# Mutating a minibinder against 6-pyruvoyltetrahydropterin/6-carboxytetrahydropterin synthase

Target sequence: MYSVTVTETFIAQHYLTVPNPGPEGELHSHQFTMEATFEGEQLGEYGYLIDIDDVKAGLDAVRERYADETLNEQPAFEGRNPSVEHFSRIACETLLEHVDPAAADRVRVRMWEDDDAAAGYETAL

Starting binder: RLRYEDAFLASRPPGSRKRLLERRRDDREGFAEHLKNVAAAYEHSGDRRNAELARRAIEELEQ

The predicted pose of the binder on its target:
């Protein structure tokens, strides 16, 4: 199985909307790292799984949308706790709007909220 | 001319920079609050250079 991984970082902010959230219920910022991994069993015509520059541009599109924004105010999070789990899925869906998957047949996005903790979403293509 | 505020804004992704310029113009208090949150996030991440830039921009804004 072949894989390509690309990362991007940005600042965004949120407050959690769960019962008894403690300090997380107050507006605060994280430096997020998005880690996108595309996988596949076959390569395309030119020996590439996926165009790395296309993946970079797709992650740039996610960053342009959410950088320095409050997640709670974004349409994609309407009615949802803006958890890192939800963000990982929303980032994945946004990335796929901008990237040709080429020969890849699976994608995973891990959203790191700091050096130690991440949540992820993965799906077949 | 606001040296550190302009440098902070130049450090942002282009779309974010445009939105933050509008916020600085239209909601100075919200812009200041955002800078404080950004500085704290960079400090937590150990990104000293960007934390310092954000803090200097805050000091400039408060003058």
């Amino acid at each position: 199985m072949y894989s390509v991984t690309v990362t991007e970082t940005f600042i965004a902010q949120h407050y959690l909307t769960v019962p008894n959230p403690g300090p997380e219920g107050e507006l605060h910022s994280h430096q997020f790292t998005m880690e996108a991994t595309f996988e596949g069993e076959q390569l395309g015509e030119y020996g590439y799984l996926i165009d790395i520059d296309d993946v970079k541009a797709g992650l740039d599109a996610v960053r342009e949308r959410y950088a320095d924004e409050t997640l709670n105010e974004q349409p994609a999070f309407e009615g949802r706790n803006p958890s890192v789990e939800h963000f990982s899925r929303i980032a994945c869906e946004t990335l796929l709007e901008h990237v040709d998957p080429a020969a890849a047949d699976r994608v995973r996005v891990r959203m790191w909220e700091d050096d130690d903790a991440a949540a992820g979403y993965e799906t077949a293509l | 001319r606001l040296r550190y505020e302009d440098a902070f804004l130049a450090s942002r992704p282009p779309g974010s920079r445009k939105r933050l310029l509008e916020r600085r113009r239209d909601d100075r208090e919200g812009f200041a609050e955002h800078l404080k949150n950004v500085a704290a996030a960079y400090e937590h991440s150990g990104d000293r250079r960007n934390a310092e830039l954000a803090r200097r921009a805050i000091e400039e804004l408060e003058q």

All structures and binding outcomes here were predicted by computation, and none was measured in an experiment.

## Candidate 1: R12I

R12, in a binder loop, formed a salt bridge with the target's loop residue D68. In the prediction, R12I seemed to diminish affinity sharply, so the starting design remained the baseline. The mutant could not be placed reliably on the target, probably because isoleucine offers a carboxylate neither charge nor hydrogen bonds.

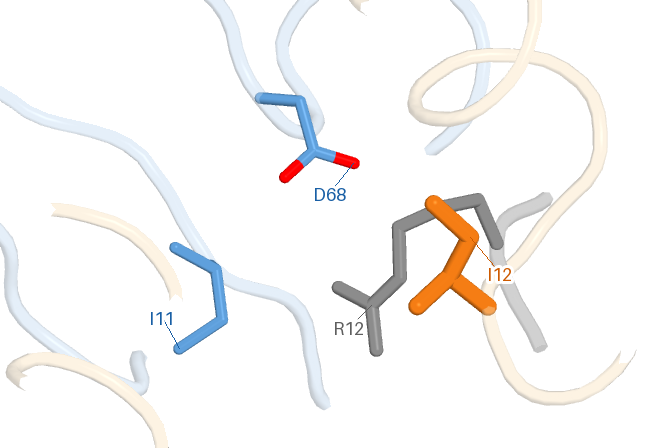
R12I overlaid on the baseline pose, with the old side chain gray, the new one orange and target residues I11 and D68 blue. In every panel, a dashed line is a polar contact in that particular model; the text goes by what most predictions agree on, which may be fewer bonds.

## Candidate 2: R12K

Lysine replaced the same arginine opposite target D68. The predicted affinity with R12K trailed that of the baseline, and arginine stayed. K12 lay against D68 and still formed the salt bridge, but binder S16 lost its packing on that aspartate. Positive charge alone apparently did not reproduce the fit of arginine's flat guanidinium group.

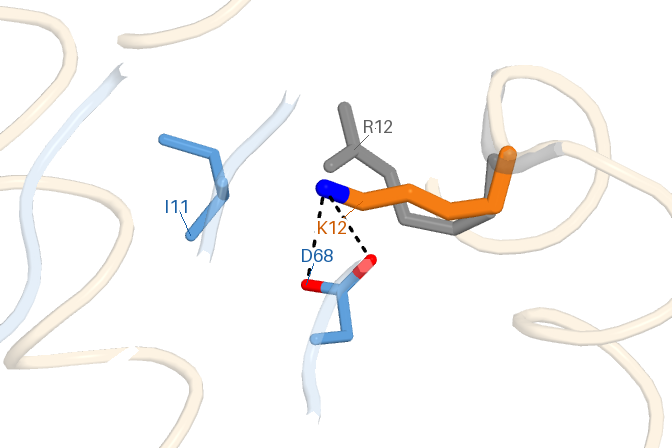
R12K beside target residues I11 and D68.

## Candidate 3: P13K+P14S

In the binder loop, P13 rested on target R63 and A67, while P14 only grazed target E64. Adding P13K+P14S was expected to make binding much weaker, and the pair was dropped. No dependable pose emerged. Losing two prolines may have loosened the loop, or target R63 may have repelled the lysine, but neither mutation could be blamed individually.

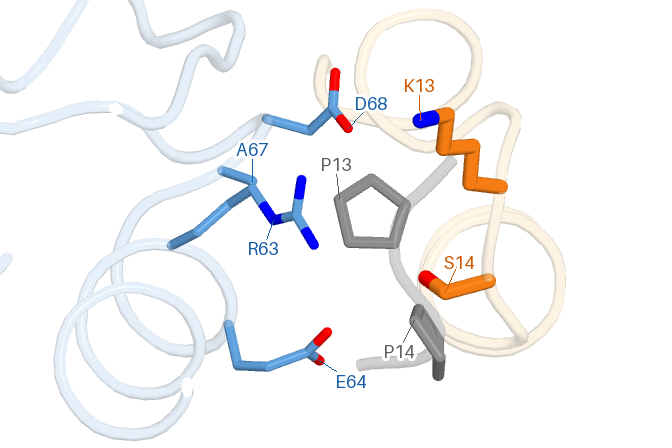
P13K+P14S overlaid on the baseline pose, with target R63, E64, A67 and D68.

## Candidate 4: R19I

From binder helix 2, R19 hydrogen-bonded to the target backbone at E64 and A67, and packed against target E69 in a salt bridge. R19I appeared to cut modelled affinity severely and was discarded. The binding mode became uncertain, plausibly because a short hydrocarbon side chain could replace none of those polar links.

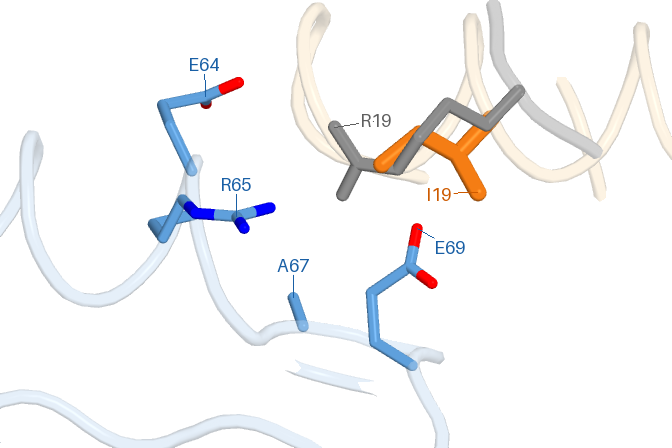
R19I overlaid on the baseline pose, with target E64, R65, A67 and E69.

## Candidate 5: R23K+H34F

R23 in binder helix 2 scarcely reached target D68. H34 in helix 3 packed on that aspartate and hydrogen-bonded to both it and target Q13. The computed affinity conferred by R23K+H34F far exceeded that of the starting design, making this the new baseline.

F34 packed on Q13 and D68 without the hydrogen bonds, and K23 had no stable partner. Binder H44 gained a hydrogen bond to target D114, while binder S16 and V38 lost their packing on target A67 and I11, respectively. A phenyl ring may have covered this surface at a lower desolvation cost than histidine, although neither mutation was tested alone.

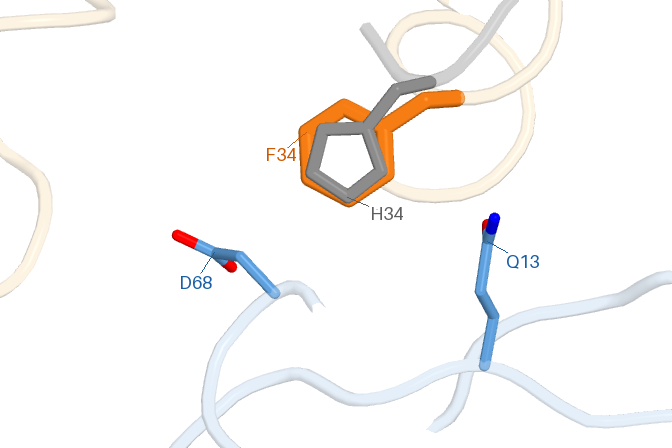
H34F with target residues Q13 and D68.

## Candidate 6: P13E+F34L

In the new baseline, binder P13 lay against target R63, and binder F34 against target Q13 and D68. Introducing P13E+F34L was predicted to weaken binding greatly, so neither was kept. The complex had no trustworthy arrangement. A more flexible loop, the missing aromatic face, or both could have been responsible.

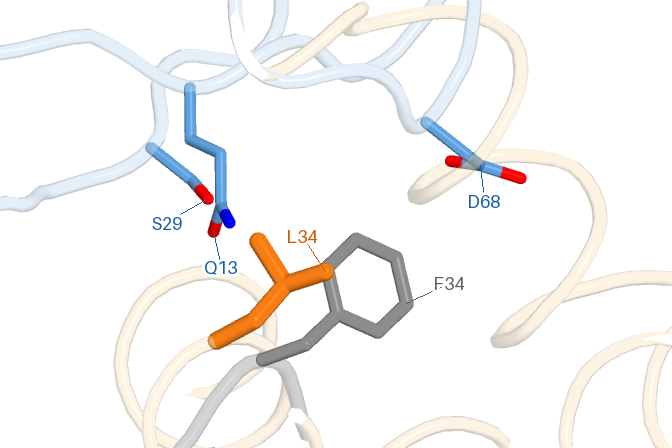
F34L overlaid on the baseline pose, with target Q13, S29 and D68.

## Candidate 7: R12H

Histidine took the place of the loop arginine that paired with target D68. R12H seemed to lower predicted affinity and was set aside. H12 packed on D68 and hydrogen-bonded to it, and binder V38 regained target I11, but the salt bridge was gone. Being shorter and mostly neutral, histidine was probably only a partial substitute.

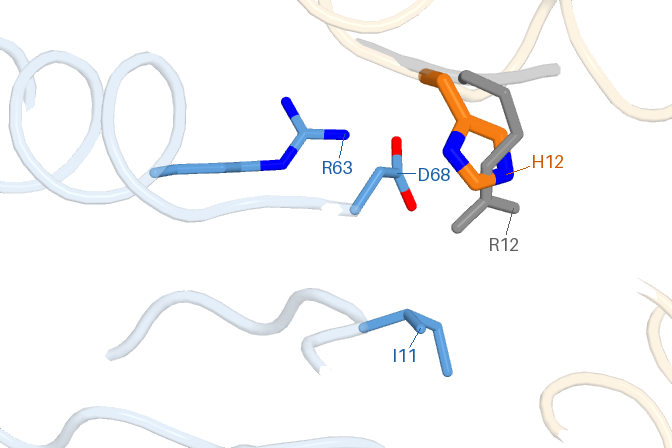
R12H with target residues I11, R63 and D68.

## Candidate 8: N37Y

N37 in binder helix 3 made only glancing contact with target Q13, L27, H28 and S29. The modelled affinity with N37Y fell short of the baseline's, so asparagine stayed. Y37 packed on target L27, and binder V38 and S45 gained packing on target I11 and Q31, respectively. These added contacts did not explain the decline.

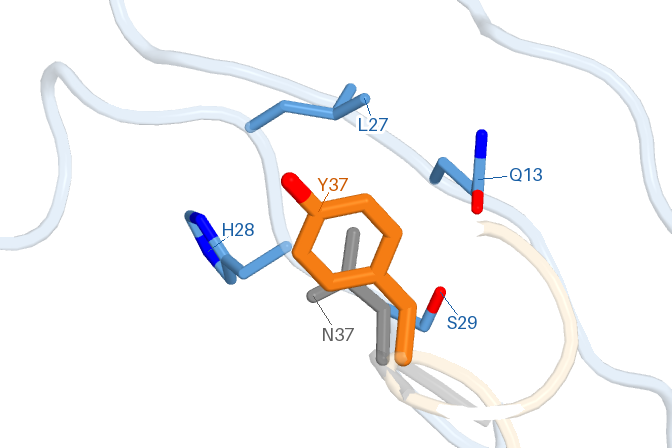
N37Y among target residues Q13, L27, H28 and S29.

## Candidate 9: A41L+S45N

Further along binder helix 3, A41 sat against target S29 and H30, and S45 hydrogen-bonded to target Q31. Adding A41L+S45N was expected to make little difference to binding, and the baseline stood.

L41 kept alanine's partners and also reached target I11 and Q31, whereas N45 merely brushed Q31. Binder E33 picked up target L27. However, binder Y42 came off Q31, and hydrogen bonds were lost from the binder's G15 backbone to target E64 and from binder H44 to target D114. The gains and losses may have cancelled.

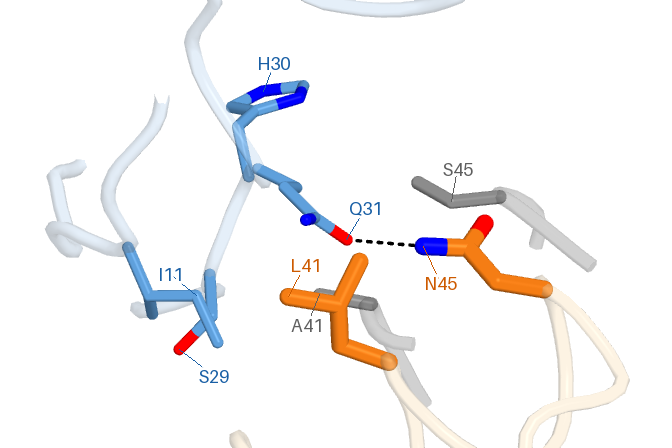
A41L+S45N with target residues I11, S29, H30 and Q31.

## Candidate 10: A41G

This mutation removed the methyl group of binder A41, the residue nestled against target S29 and H30. A41G appeared to reduce computed affinity drastically and was rejected. G41 only skimmed the target, and binder R19 lost its hydrogen bond to the backbone of target E64. Glycine likely left a gap and may also have destabilized helix 3.

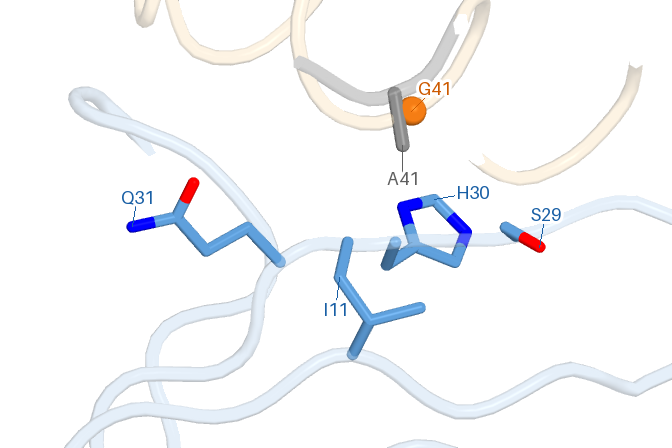
A41G facing target residues I11, S29, H30 and Q31.

## Candidate 11: F34Y+Y42L

Two aromatics of binder helix 3 changed together: F34, which covered target Q13 and D68, and Y42, which covered target I11 and Q31. The predicted affinity conferred by F34Y+Y42L lay far below that of the baseline, which was retained. No convincing pose was found. An extra hydroxyl at position 34 or a lost ring at 42 might each have spoiled the fit.

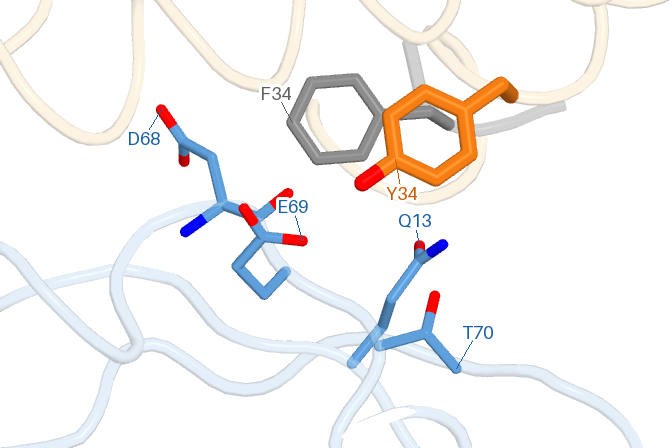
F34Y overlaid on the baseline pose, with target Q13, D68, E69 and T70.

## Candidate 12: R12Y

Here tyrosine replaced binder R12, the salt-bridge partner of target D68. Putting R12Y into the binder was predicted to make binding much weaker, and arginine was kept. The mutant's position on the target was unresolved. Despite its hydroxyl, the bulky neutral ring presumably could not engage the aspartate as arginine had.

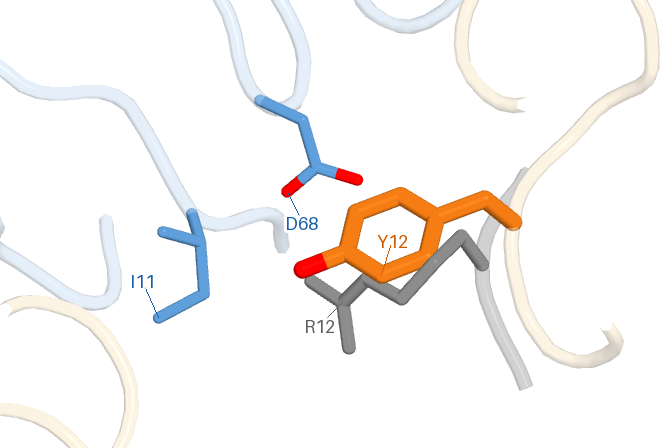
R12Y overlaid on the baseline pose, with target I11 and D68.

## Candidate 13: P14R

P14 in the binder loop had only marginal contact with target E64. P14R seemed to leave modelled affinity essentially intact and was not adopted. R14 likewise hardly met E64, and binder R19 lost its hydrogen bond to that residue's backbone. This tolerance suggested that P13 was the more sensitive proline, though it was never mutated alone.

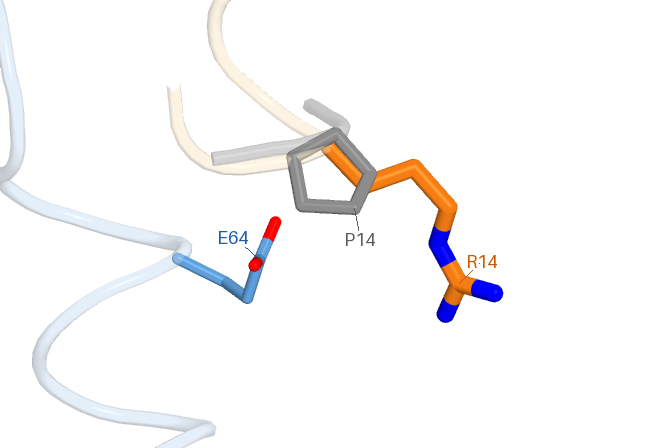
P14R near target residue E64.

## Candidate 14: R12K

Lysine again replaced the arginine paired with target D68, now in the binder carrying R23K+H34F. The computed affinity with R12K trailed the baseline's by a wide margin, so R12 remained.

K12 packed on D68 and kept the salt bridge. Binder V38 gained packing on target I11, while target Q31 gained packing from binder S45 and a hydrogen bond from binder D47. The contacts did not account for so large a drop, but both lysine candidates pointed to a preference for arginine itself.

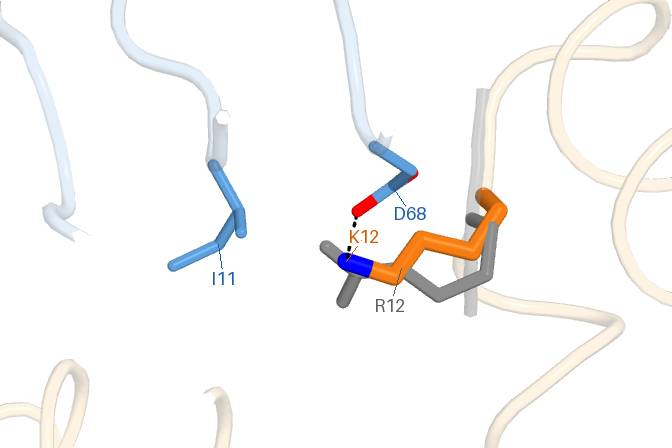
R12K with target residues I11 and D68.

## Candidate 15: Y42W

Y42 in binder helix 3 leaned on the target's strand residues I11 and Q31. Adding Y42W was expected to weaken binding, and tyrosine stayed. W42 still packed on I11, now joined by binder V38, and hydrogen-bonded to Q31. Binder H44 and S45, however, lost their hydrogen bonds to target D114 and Q31, respectively. The larger ring may have nudged these neighbours out of position.

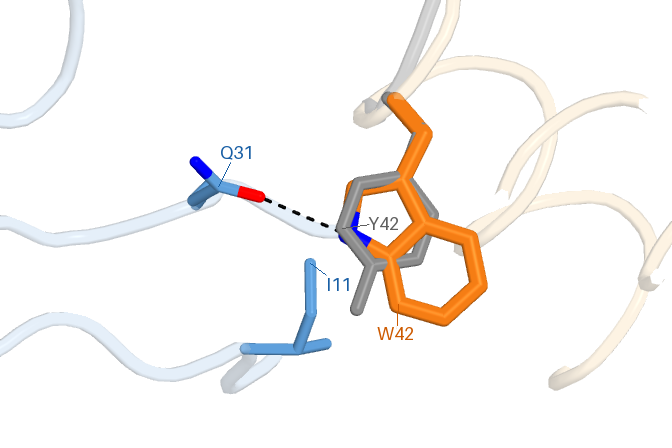
Y42W beside target residues I11 and Q31.

## Candidate 16: R55Q

R55 in binder helix 4 had no persistent contact with the target. R55Q appeared to leave predicted affinity about where it was, and the baseline did not change. Q55 found no partner either, as would suit a position outside the interface.

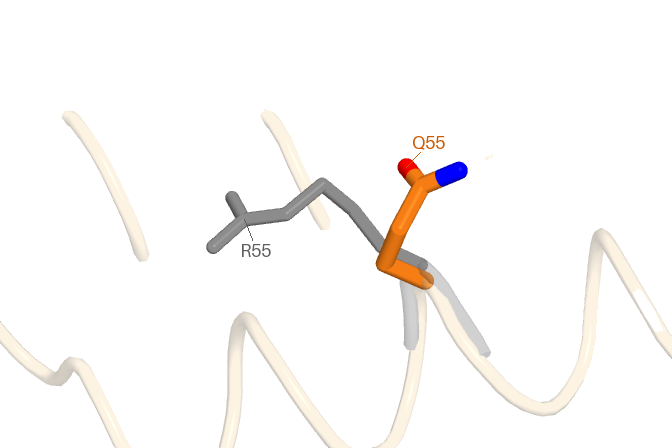
R55Q, with no target residue near enough to be drawn.

## Candidate 17: K18E

This mutation reversed the charge of K18, a residue of binder helix 2 with no lasting target contact. The modelled affinity conferred by K18E exceeded that of the baseline, and it was carried forward. E18 did not engage the target either, and the binder's G15 backbone lost its hydrogen bond to target E64, so contacts did not explain the gain. Glutamate might have eased repulsion within this arginine-rich stretch of the binder.

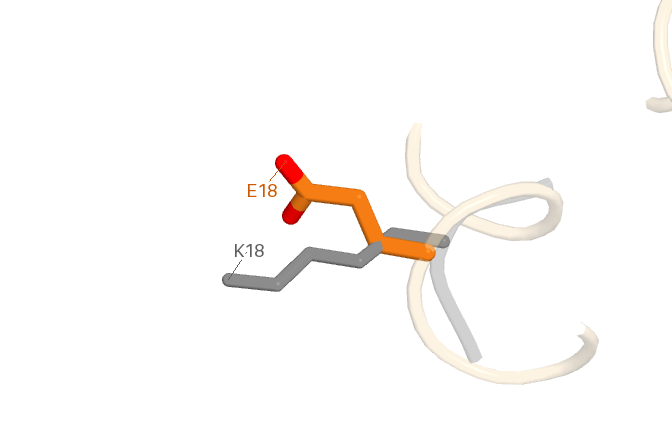
K18E, with no target residue close enough to show.

## Candidate 18: R24Y

R24, also in binder helix 2, had no regular partner on the target. Adding R24Y to the baseline carrying K18E was predicted to make binding tighter, and it was kept.

Y24 touched target Q13 only lightly. Binder K23 gained a salt bridge with target E73, and Q13 gained packing from binder F34 while losing a hydrogen bond to binder N37. The benefit may therefore have been indirect, through a settling of neighbouring side chains.

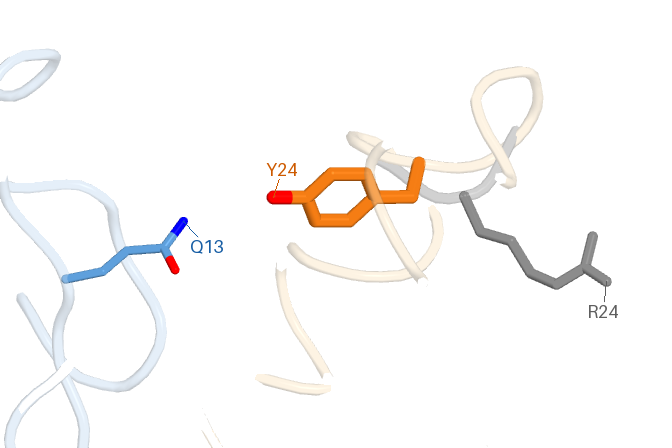
R24Y near target residue Q13.

## What this target wants from a binder

The best design carried K18E+R23K+R24Y+H34F. Its interface was modelled with confidence, and its predicted binding was far better than that of the starting design.

Final binder: RLRYEDAFLASRPPGSRERLLEKYRDDREGFAEFLKNVAAAYEHSGDRRNAELARRAIEELEQ

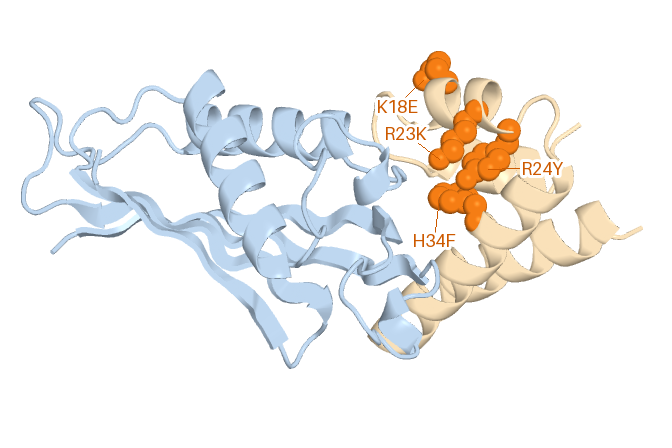
The whole final complex, with the target pale blue, the binder pale orange and the mutated side chains as orange spheres.

The predictions favored arginines at binder positions 12 and 19, facing the target's acidic D68 and E69, with R19 also holding the target backbone. Binder S16 and L20 closed in around D68, and binder P13 rested on target R63 and A67.

Along binder helix 3, they favored phenylalanine at 34, introduced together with K23, over target Q13 and D68. Position 41 needed a side chain against target S29 and H30, and alanine sufficed. Tyrosine at 42 suited target I11 and Q31, while binder H44 and S45 supplied hydrogen bonds to target D114 and Q31. Outside the main contacts, E18 and Y24 in binder helix 2 each improved predicted binding.

The predictions argued against replacing binder R12, even with lysine, and against isoleucine at 19, tyrosine at 37, glycine at 41 and tryptophan at 42. Replacing binder P13 or F34 also looked risky, although that evidence came only from paired mutations.